# Minibinder swaps against a Brassicaceae Bet v I/Major latex protein domain-containing protein

Target sequence: MAEAATTKASTLVGKLETDVEIKASAGKFHHMFAGRPHHVSKASPGKIKACDLHEGDWGKVGSIVYWNYVHDGEAKVAKERIEAVEPEKNLITFRVIEGDLMKEYKSFLITIQVTPKHGGPGSIVHWHLEYEKISDEVAHPETLLQFCVEVSEEIDEHLLSEE

Starting binder: RFLKYMKIYLYENPDENGDGVDLIITIKLIDDDEDDEDDKEYEVILEFKNGDIEEYILNKKQLDEFLKEVFGR

Folding the sequences together gives this model.
Amino acid sequence: MAEAATTKASTLVGKLETDVEIKASAGKFHHMFAGRPHHVSKASPGKIKACDLHEGDWGKVGSIVYWNYVHDGEAKVAKERIEAVEPEKNLITFRVIEGDLMKEYKSFLITIQVTPKHGGPGSIVHWHLEYEKISDEVAHPETLLQFCVEVSEEIDEHLLSEE
Amino acid sequence: RFLKYMKIYLYENPDENGDGVDLIITIKLIDDDEDDEDDKEYEVILEFKNGDIEEYILNKKQLDEFLKEVFGR
């Protein structure tokens, strides 16, 4: 029964989602990406080496940010345009426009939304990766999704230490 | 460290507005208290375009094999 899905593995367009439980507040986690992403390298220094503002302003739609990161043991870069910011929903969306991801994907969109946990303190970080692969030989980005989870956990620890 | 939850959307005919998803796979860790990775169990739900739903309980090894086939490895 599980094998029934295998006949369609050549799909180019996909979306991956995951949730990460954290202890920090939703607003603080969101602000790390929207308001001060250049501090992510302090929170997750083994994975995020830098984030630079290339055009516009932090957290403004249309602005361009540039990430230096380490994924799968390799130094990589991504230039991203901020496509959406909805502060009341703790939501930000980045569209990748240049960098290592564009070697494998025709399009790549990253959405981060953070919601408070019901019944207690803490939050849930919702990661959405939406993409089109250049060819069916390109892997779906599950290792990048795992990378996002690990960065989130390190950001959470960092935010708690700032209190 | 393994994901506790993942949802995968696959689109066989990619030229539309992103509508017409062909397969949705939801994977959720059933019991987070189990320390041994080989003993962890995952609920896997497949939702097909025609409305059919398949549900499985997979261990780590079975999940890894399933994902290799989904991702075309």
């Amino acid at each position: 029964m599980a094998e029934a899905a295998t006949t369609k593995a050549s799909t180019l367009v996909g979306k991956l989602e995951t949730d990460v439980e954290i202890k920090a507040s939703a607003g603080k986690f969101h602000h790390m990406f929207a308001g001060r992403p250049h501090h992510v390298s302090k929170a997750s220094p083994g994975k995020i080496k830098a984030c630079d503002l290339h055009e516009g302003d932090w957290g403004k739609v249309g602005s361009i940010v540039y990430w230096n990161y380490v994924h799968d043991g390799e130094a990589k870069v991504a230039k991203e345009r901020i496509e959406a910011v909805e502060p009341e929903k703790n939501l930000i969306t980045f569209r990748v426009i240049e960098g290592d991801l564009m070697k494998e994907y025709k399009s790549f969109l990253i959405t981060i939304q953070v919601t408070p946990k019901h019944g207690g303190p803490g939050s849930i970080v919702h990661w959405h990766l939406e993409y089109e692969k250049i060819s069916d030989e390109v892997a779906h980005p599950e290792t990048l999704l795992q990378f996002c989870v690990e960065v989130s956990e390190e950001i959470d620890e960092h935010l708690l230490s700032e209190e | 460290r393994f994901l506790k939850y993942m949802k995968i959307y696959l689109y066989e005919n990619p030229d539309e507005n992103g509508d017409g998803v062909d397969l949705i796979i939801t994977i959720k860790l059933i019991d987070d208290d189990e320390d041994d990775e080989d003993d962890k169990e995952y609920e896997v739900i497949l939702e097909f375009k025609n409305g059919d739903i398949e549900e499985y309980i997979l261990n780590k090894k079975q999940l890894d094999e399933f994902l290799k086939e989904v991702f075309g490895r």

All structures and binding outcomes here are computer predictions, not measurements.

## The binder's first strand and its flanking contacts

As a variant of the starting design, M6->H with V70->F is predicted to be a far weaker binder. M6 rests against target L145, whereas H6 hydrogen-bonds to target T18 and touches V149 in a different overall pose. F70 makes no lasting contact. Either swap could be responsible, and the starting design remains the current lead.

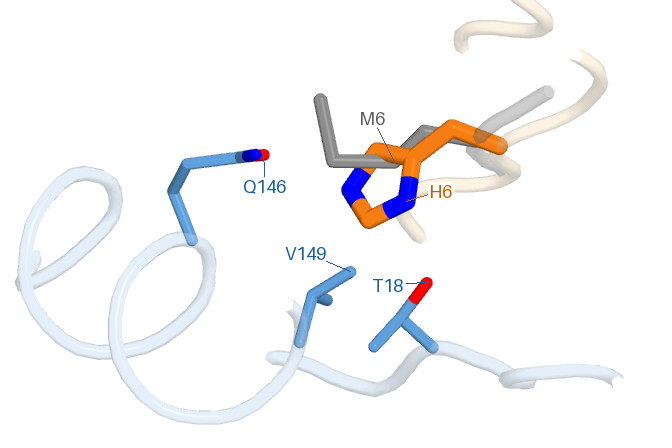
M6->H near target T18, Q146 and V149, with the old binder overlaid on the new pose (old side chain gray, new orange, target blue). Each close-up shows one of several predicted models, with close polar atoms joined by dashes; the discussion ignores those that don't recur across predictions.

The Y5->T, F71->S mutant is expected to bind less avidly than the current lead. T5 keeps the backbone hydrogen bond to target T18 but loses the ring's packing against T18 and D19. In the binder's helix, S71 trades target H140 and E142 for A139. Both smaller side chains probably cover too little surface.

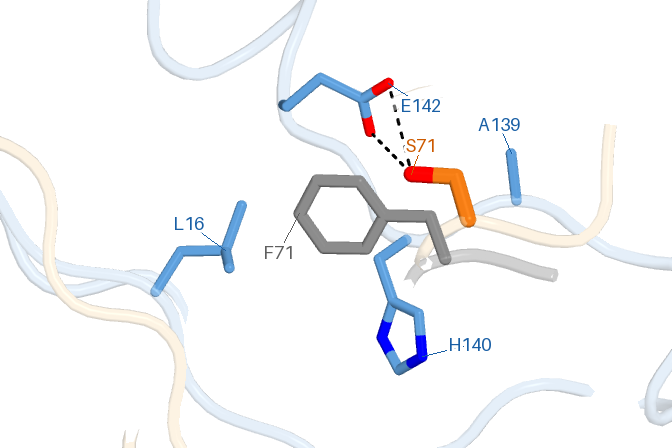
F71->S with target L16, A139, H140 and E142.

The L3->E, E69->V variant is predicted to bind worse. Binder loop residue 3 gives up a hydrophobic contact with target V149 and brings a negative charge near target E153, where repulsion is plausible. V69 cannot make the glutamate's hydrogen bond to target T6.

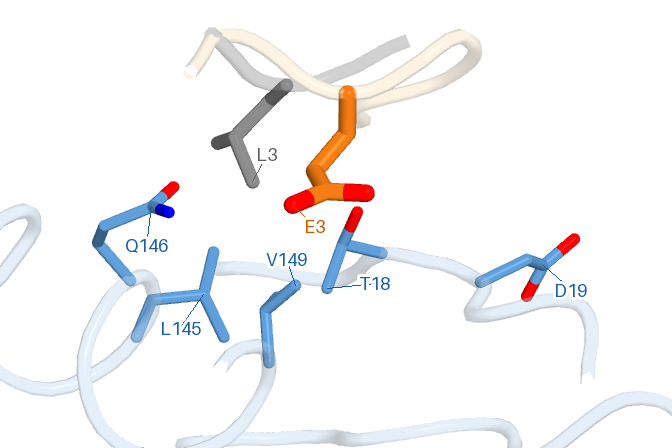
L3->E with target T18, D19, L145, Q146 and V149.

With R1->F and Y5->F applied, predicted binding is maintained, and neither swap is kept. R1 only grazes the target, and F1 finds no stable partner. F5 preserves the tyrosine's contacts with target T18 and D19, suggesting that the hydroxyl matters little at this stage.

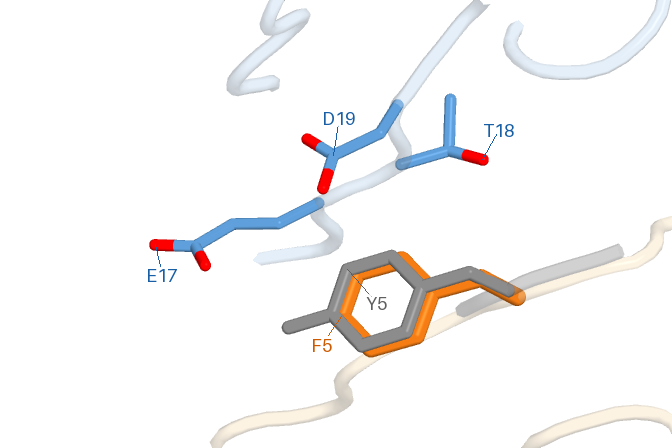
Y5->F with target E17, T18 and D19.

Consider L3->Q with F71->N. Relative to the current lead, predicted affinity is lowered. Q3 still reaches target V149 and adds Q146, while N71 hydrogen-bonds to target E142 and the H140 backbone. These polar contacts apparently fail to repay the removal of two hydrophobic side chains.

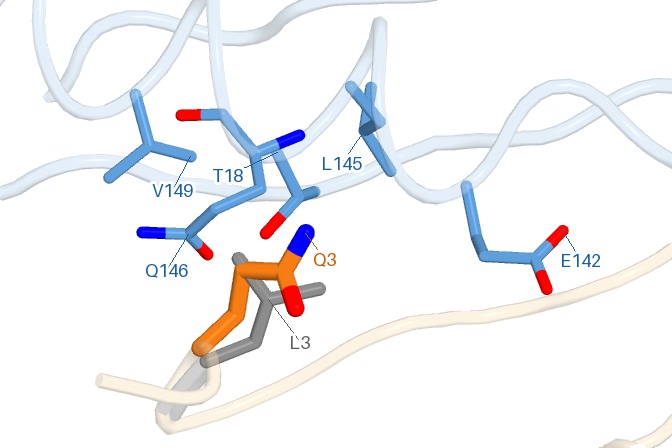
L3->Q with target T18, E142, L145, Q146 and V149.

P14->Q with R73->H gives a weaker binder in the prediction. The binder's loop proline lies against target V13, which glutamine only brushes. At the binder's C-terminus, H73 touches target A139 but loses the arginine's salt bridge to E142, plausibly because histidine is shorter and mostly uncharged.

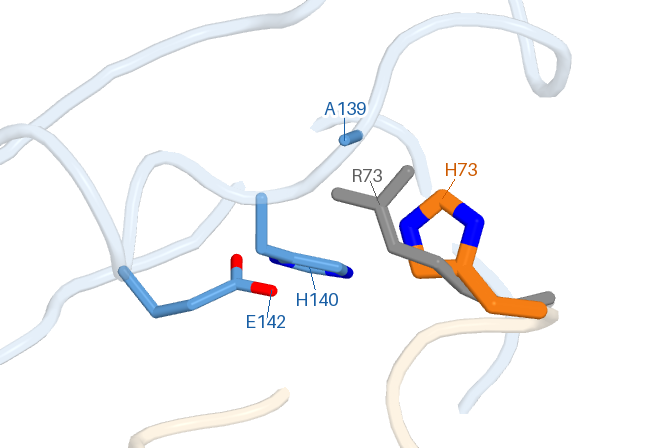
R73->H with target A139, H140 and E142.

## Around the target's N-terminal helix

The L23->Y, E54->I mutant is expected to bind less tightly than the current lead. Y23, on the binder's second strand, gains a contact with target T6, and I54 loses a faint one with target M1. Meanwhile binder E12 loses its salt bridge to target K8, and binder F66 leaves target A5. The larger ring may disturb how this helix sits.

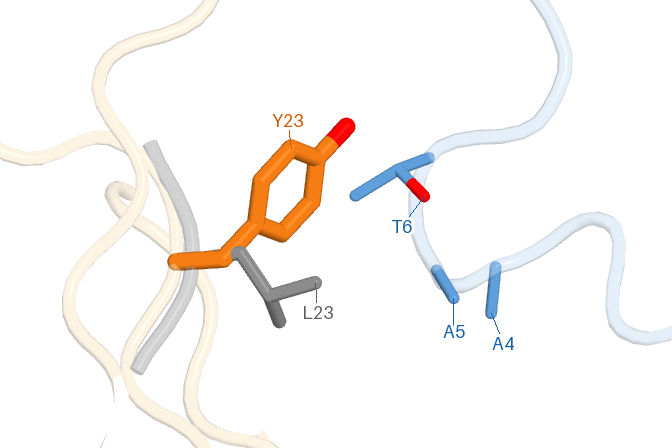
L23->Y with target A4, A5 and T6.

The F66->I, V70->I variant is computed to bind worse. In the binder's helix, residue 66 moves from target A5 to M1 and A2, while I70 closes in on A5. These contacts do not explain the decline.

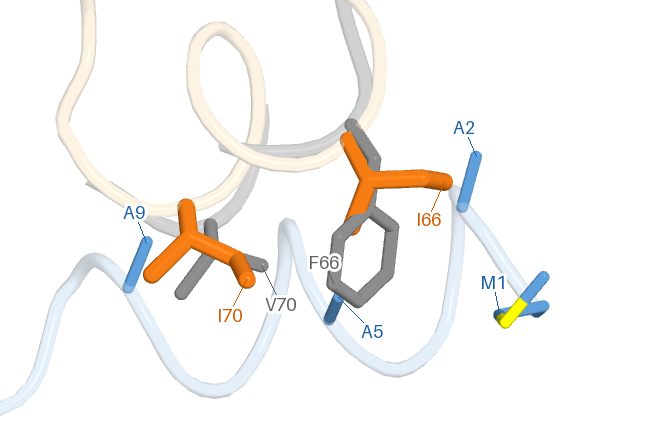
F66->I and V70->I with target M1, A2, A5 and A9.

## The paired strands and the binder's ends

With R1->S and Y9->E applied, predicted binding is enhanced, and this mutant becomes the current lead. Where R1 hardly engages, S1 hydrogen-bonds to target Q146 and E153, and binder L3 adds a backbone bond to Q146. E9 keeps its backbone pairing with target K15, but replaces the tyrosine's contacts with target E17 by a like-charge approach. Binder Y5 now engages E17 instead. The anchored N-terminus is a plausible source of the gain, though neither swap is tested alone.

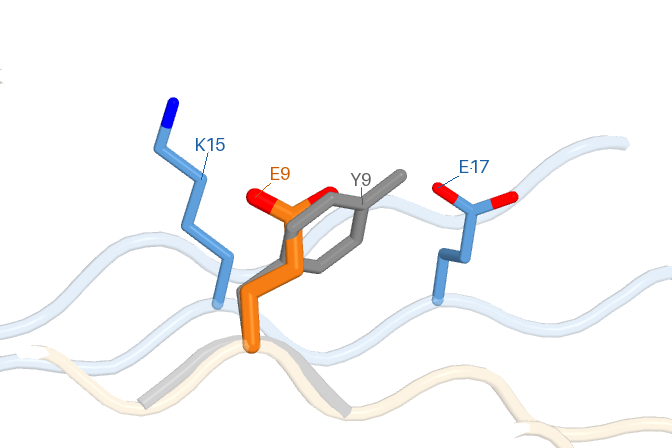
Y9->E with target K15 and E17.

Consider K7->L with Y11->A. Predicted affinity falls far below the current lead's. Both positions keep their backbone pairing, and L7 still lies against target E17. However, A11 loses the ring's packing on target V13 and K15, and binder Y5 lets go of E17. Backbone pairing seems to need side-chain support.

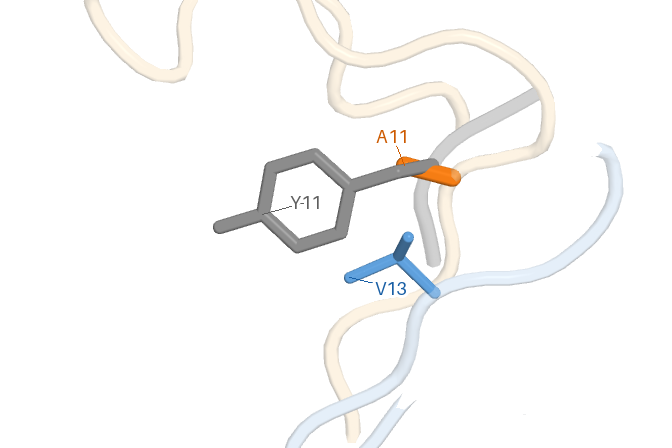
Y11->A near target V13, with the old binder overlaid on the new pose.

F66->W with V70->M is expected to be an equally effective binder, and is not kept. W66 loses the phenylalanine's contact with target M1, and M70 only skims target H140. Binder F48 and Y56 also release the target's N-terminus, so that patch may contribute little.

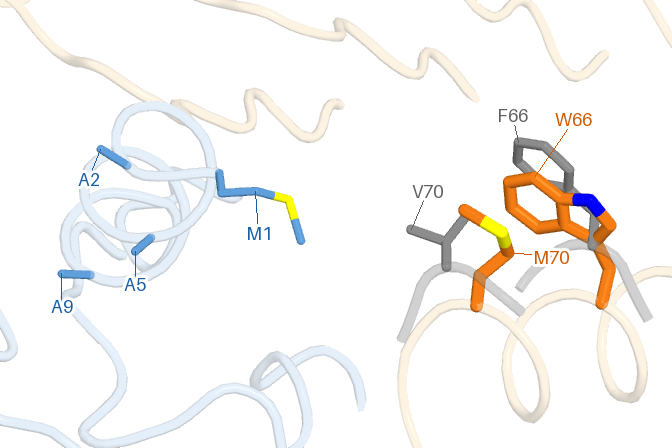
F66->W and V70->M with target M1, A2, A5 and A9.

The S1->R, M6->R mutant is predicted to bind much less avidly than the current lead. The arginines form salt bridges with target E153 and E142, respectively. Yet the bonds from binder S1 and L3 to target Q146 disappear, as do the methionine's packing against target L145 and the backbone pairing of binder F71 with target H140. Matching charges evidently does not compensate.

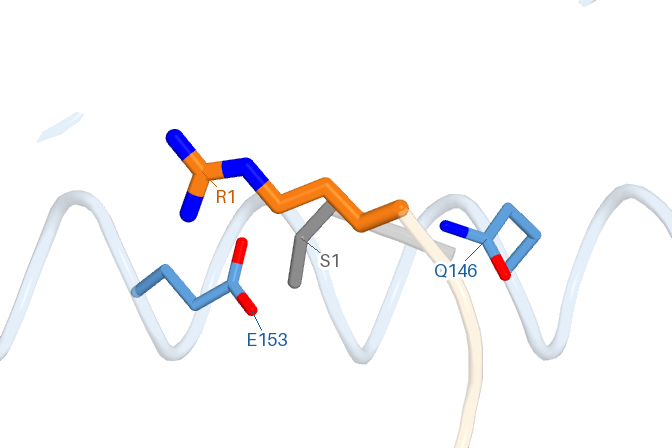
S1->R with target Q146 and E153.

The L3->P, E12->Y variant is expected to bind worse. Proline lacks a backbone NH, which may explain the lost hydrogen bond to target Q146. In the binder loop after the first strand, Y12 exchanges a salt bridge to target K8 for contact with T11, and the pose shifts.

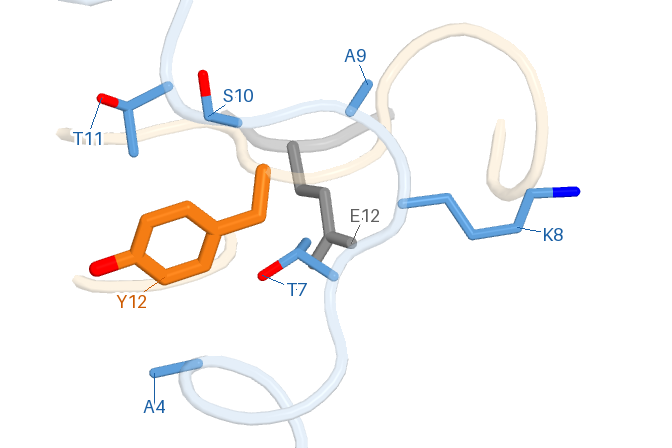
E12->Y with target A4, T7, K8, A9, S10 and T11.

With F2->Y and E54->I applied, modelled binding is essentially unchanged, and the current lead stands. Either ring at binder position 2 only grazes target Q146, and I54 again drops a marginal contact with target M1. This hints that L23->Y was the costlier partner of E54->I earlier.

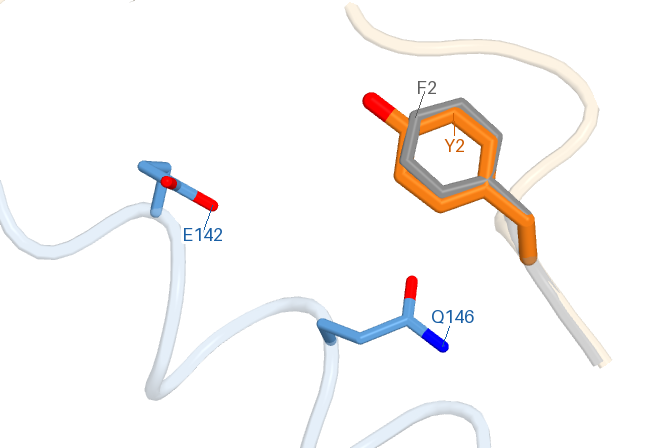
F2->Y with target E142 and Q146.

Consider S1->R with L10->I. Predicted affinity is sharply lowered. R1 keeps a backbone bond to target Q146 and forms a salt bridge with E153, but binder L3 loses its bond to Q146. The beta-branched I10 gives up the leucine's contact with target K8, and binder F71 unpairs from target H140. Both S1->R mutants fare badly, casting suspicion on arginine without isolating it.

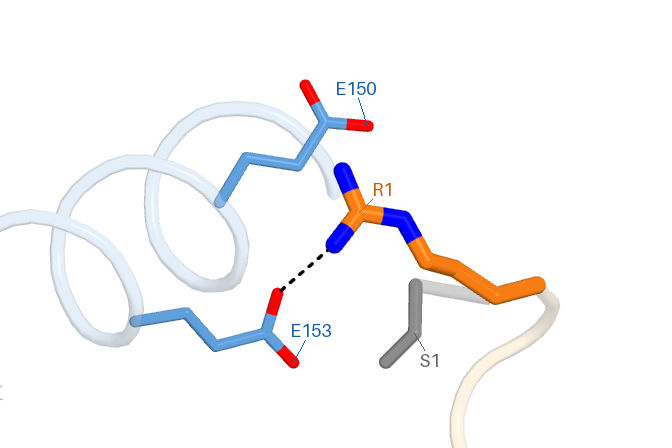
S1->R with target E150 and E153.

S1->E with L58->F is modelled as a weaker binder than the current lead. E1 retains a backbone bond to target Q146 but loses those to E153, an unwelcoming partner for another acid. On the binder's fourth strand, F58 loses the leucine's contact with target M1. The pose shifts, and binder L3 again releases Q146.

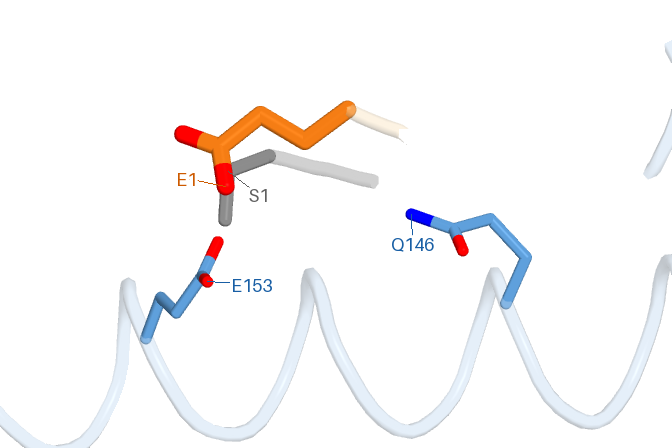
S1->E with target Q146 and E153.

## Beside target K8, L16 and H140

The D22->Q, F71->L mutant is expected to bind more avidly, and it becomes the current lead. Q22, on the binder's second strand, adds a hydrogen bond to the existing contact with target K8. L71 no longer reaches target L16, but keeps the backbone pairing with H140 and packing against H140 and E142. Binder V70 settles against target A5. Leucine may fit more easily while remaining hydrophobic, unlike serine or asparagine.

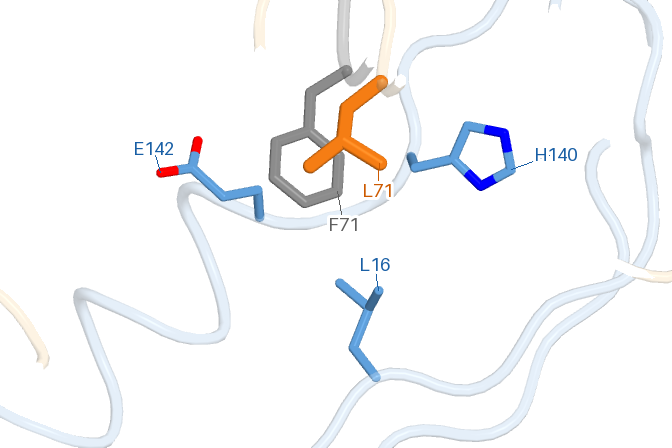
F71->L with target L16, H140 and E142.

The I8->L, E12->A variant is predicted to bind about equally and is set aside. L8 meets target L16 just as isoleucine does. Binder E12 has no persistent contact in the current lead, so alanine presumably costs little.

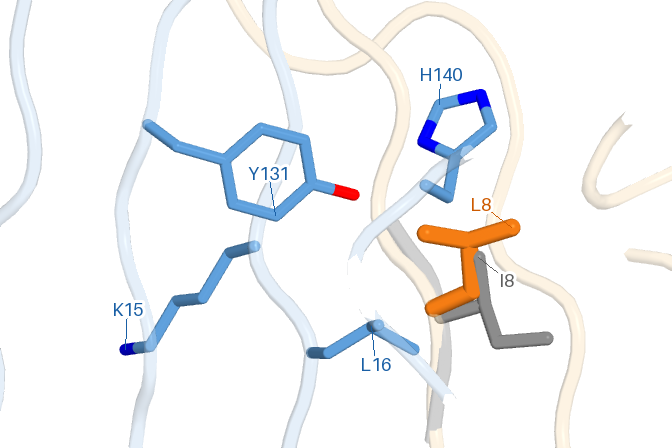
I8->L with target K15, L16, Y131 and H140.

With N13->K and L71->F applied, computed binding is reduced. Neither residue at binder loop position 13 holds a target contact. F71 still touches target H140 and E142 but loses the backbone pairing, and binder V70 leaves target A5. This supports leucine at 71, although an indirect effect of K13 remains possible.

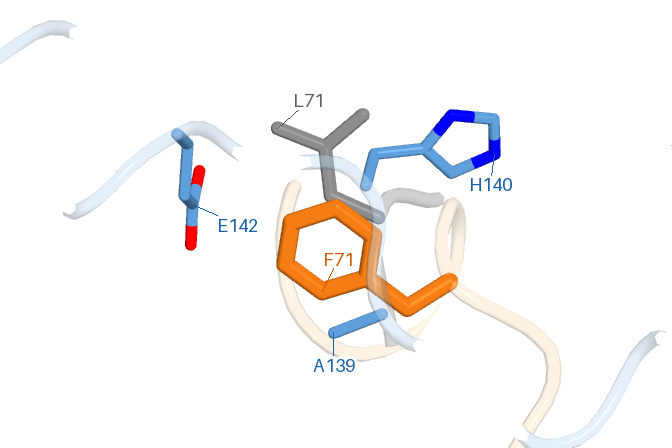
L71->F with target A139, H140 and E142.

## What the target asks of a binder

The best design carries R1->S, Y9->E, D22->Q and F71->L. It is predicted to bind far better than the starting design, with a confidently modelled interface.

Final binder: SFLKYMKIELYENPDENGDGVQLIITIKLIDDDEDDEDDKEYEVILEFKNGDIEEYILNKKQLDEFLKEVLGR

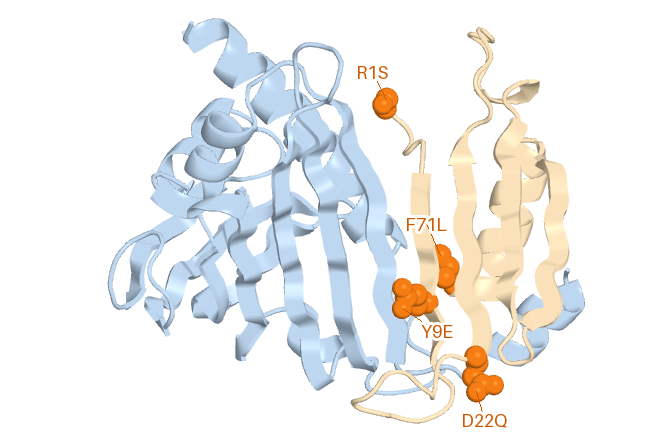
The final complex, with the target pale blue, the binder pale orange and side chains that differ from the start as orange spheres.

The predictions favor a binder strand paired along target V13 to T18, with backbone bonds from binder positions 5, 7, 9 and 11. Its side chains add cover: aromatic rings at 5 and 11, methionine at 6 against target L145, isoleucine or leucine at 8 against target L16, and leucine at 10 by target K8 and T11.

Around that strand, they favor a small polar serine at binder position 1 beside target Q146 and E153, leucine at 3, and glutamine at 22 to hydrogen-bond with target K8. At the binder's other end, they favor leucine at 71 against target H140 and arginine at 73 opposite target E142. Binder positions 2 and 54 appear tolerant.

Because every mutant carries two swaps, the cautions are inferences. The predictions disfavor shrinking the rings at binder positions 5 and 11, polar or charged replacements at 3, 6 and 71, proline at 3, and long charged side chains at 1. A new salt bridge appears to be a poor trade when it comes with lost backbone bonds or hydrophobic packing.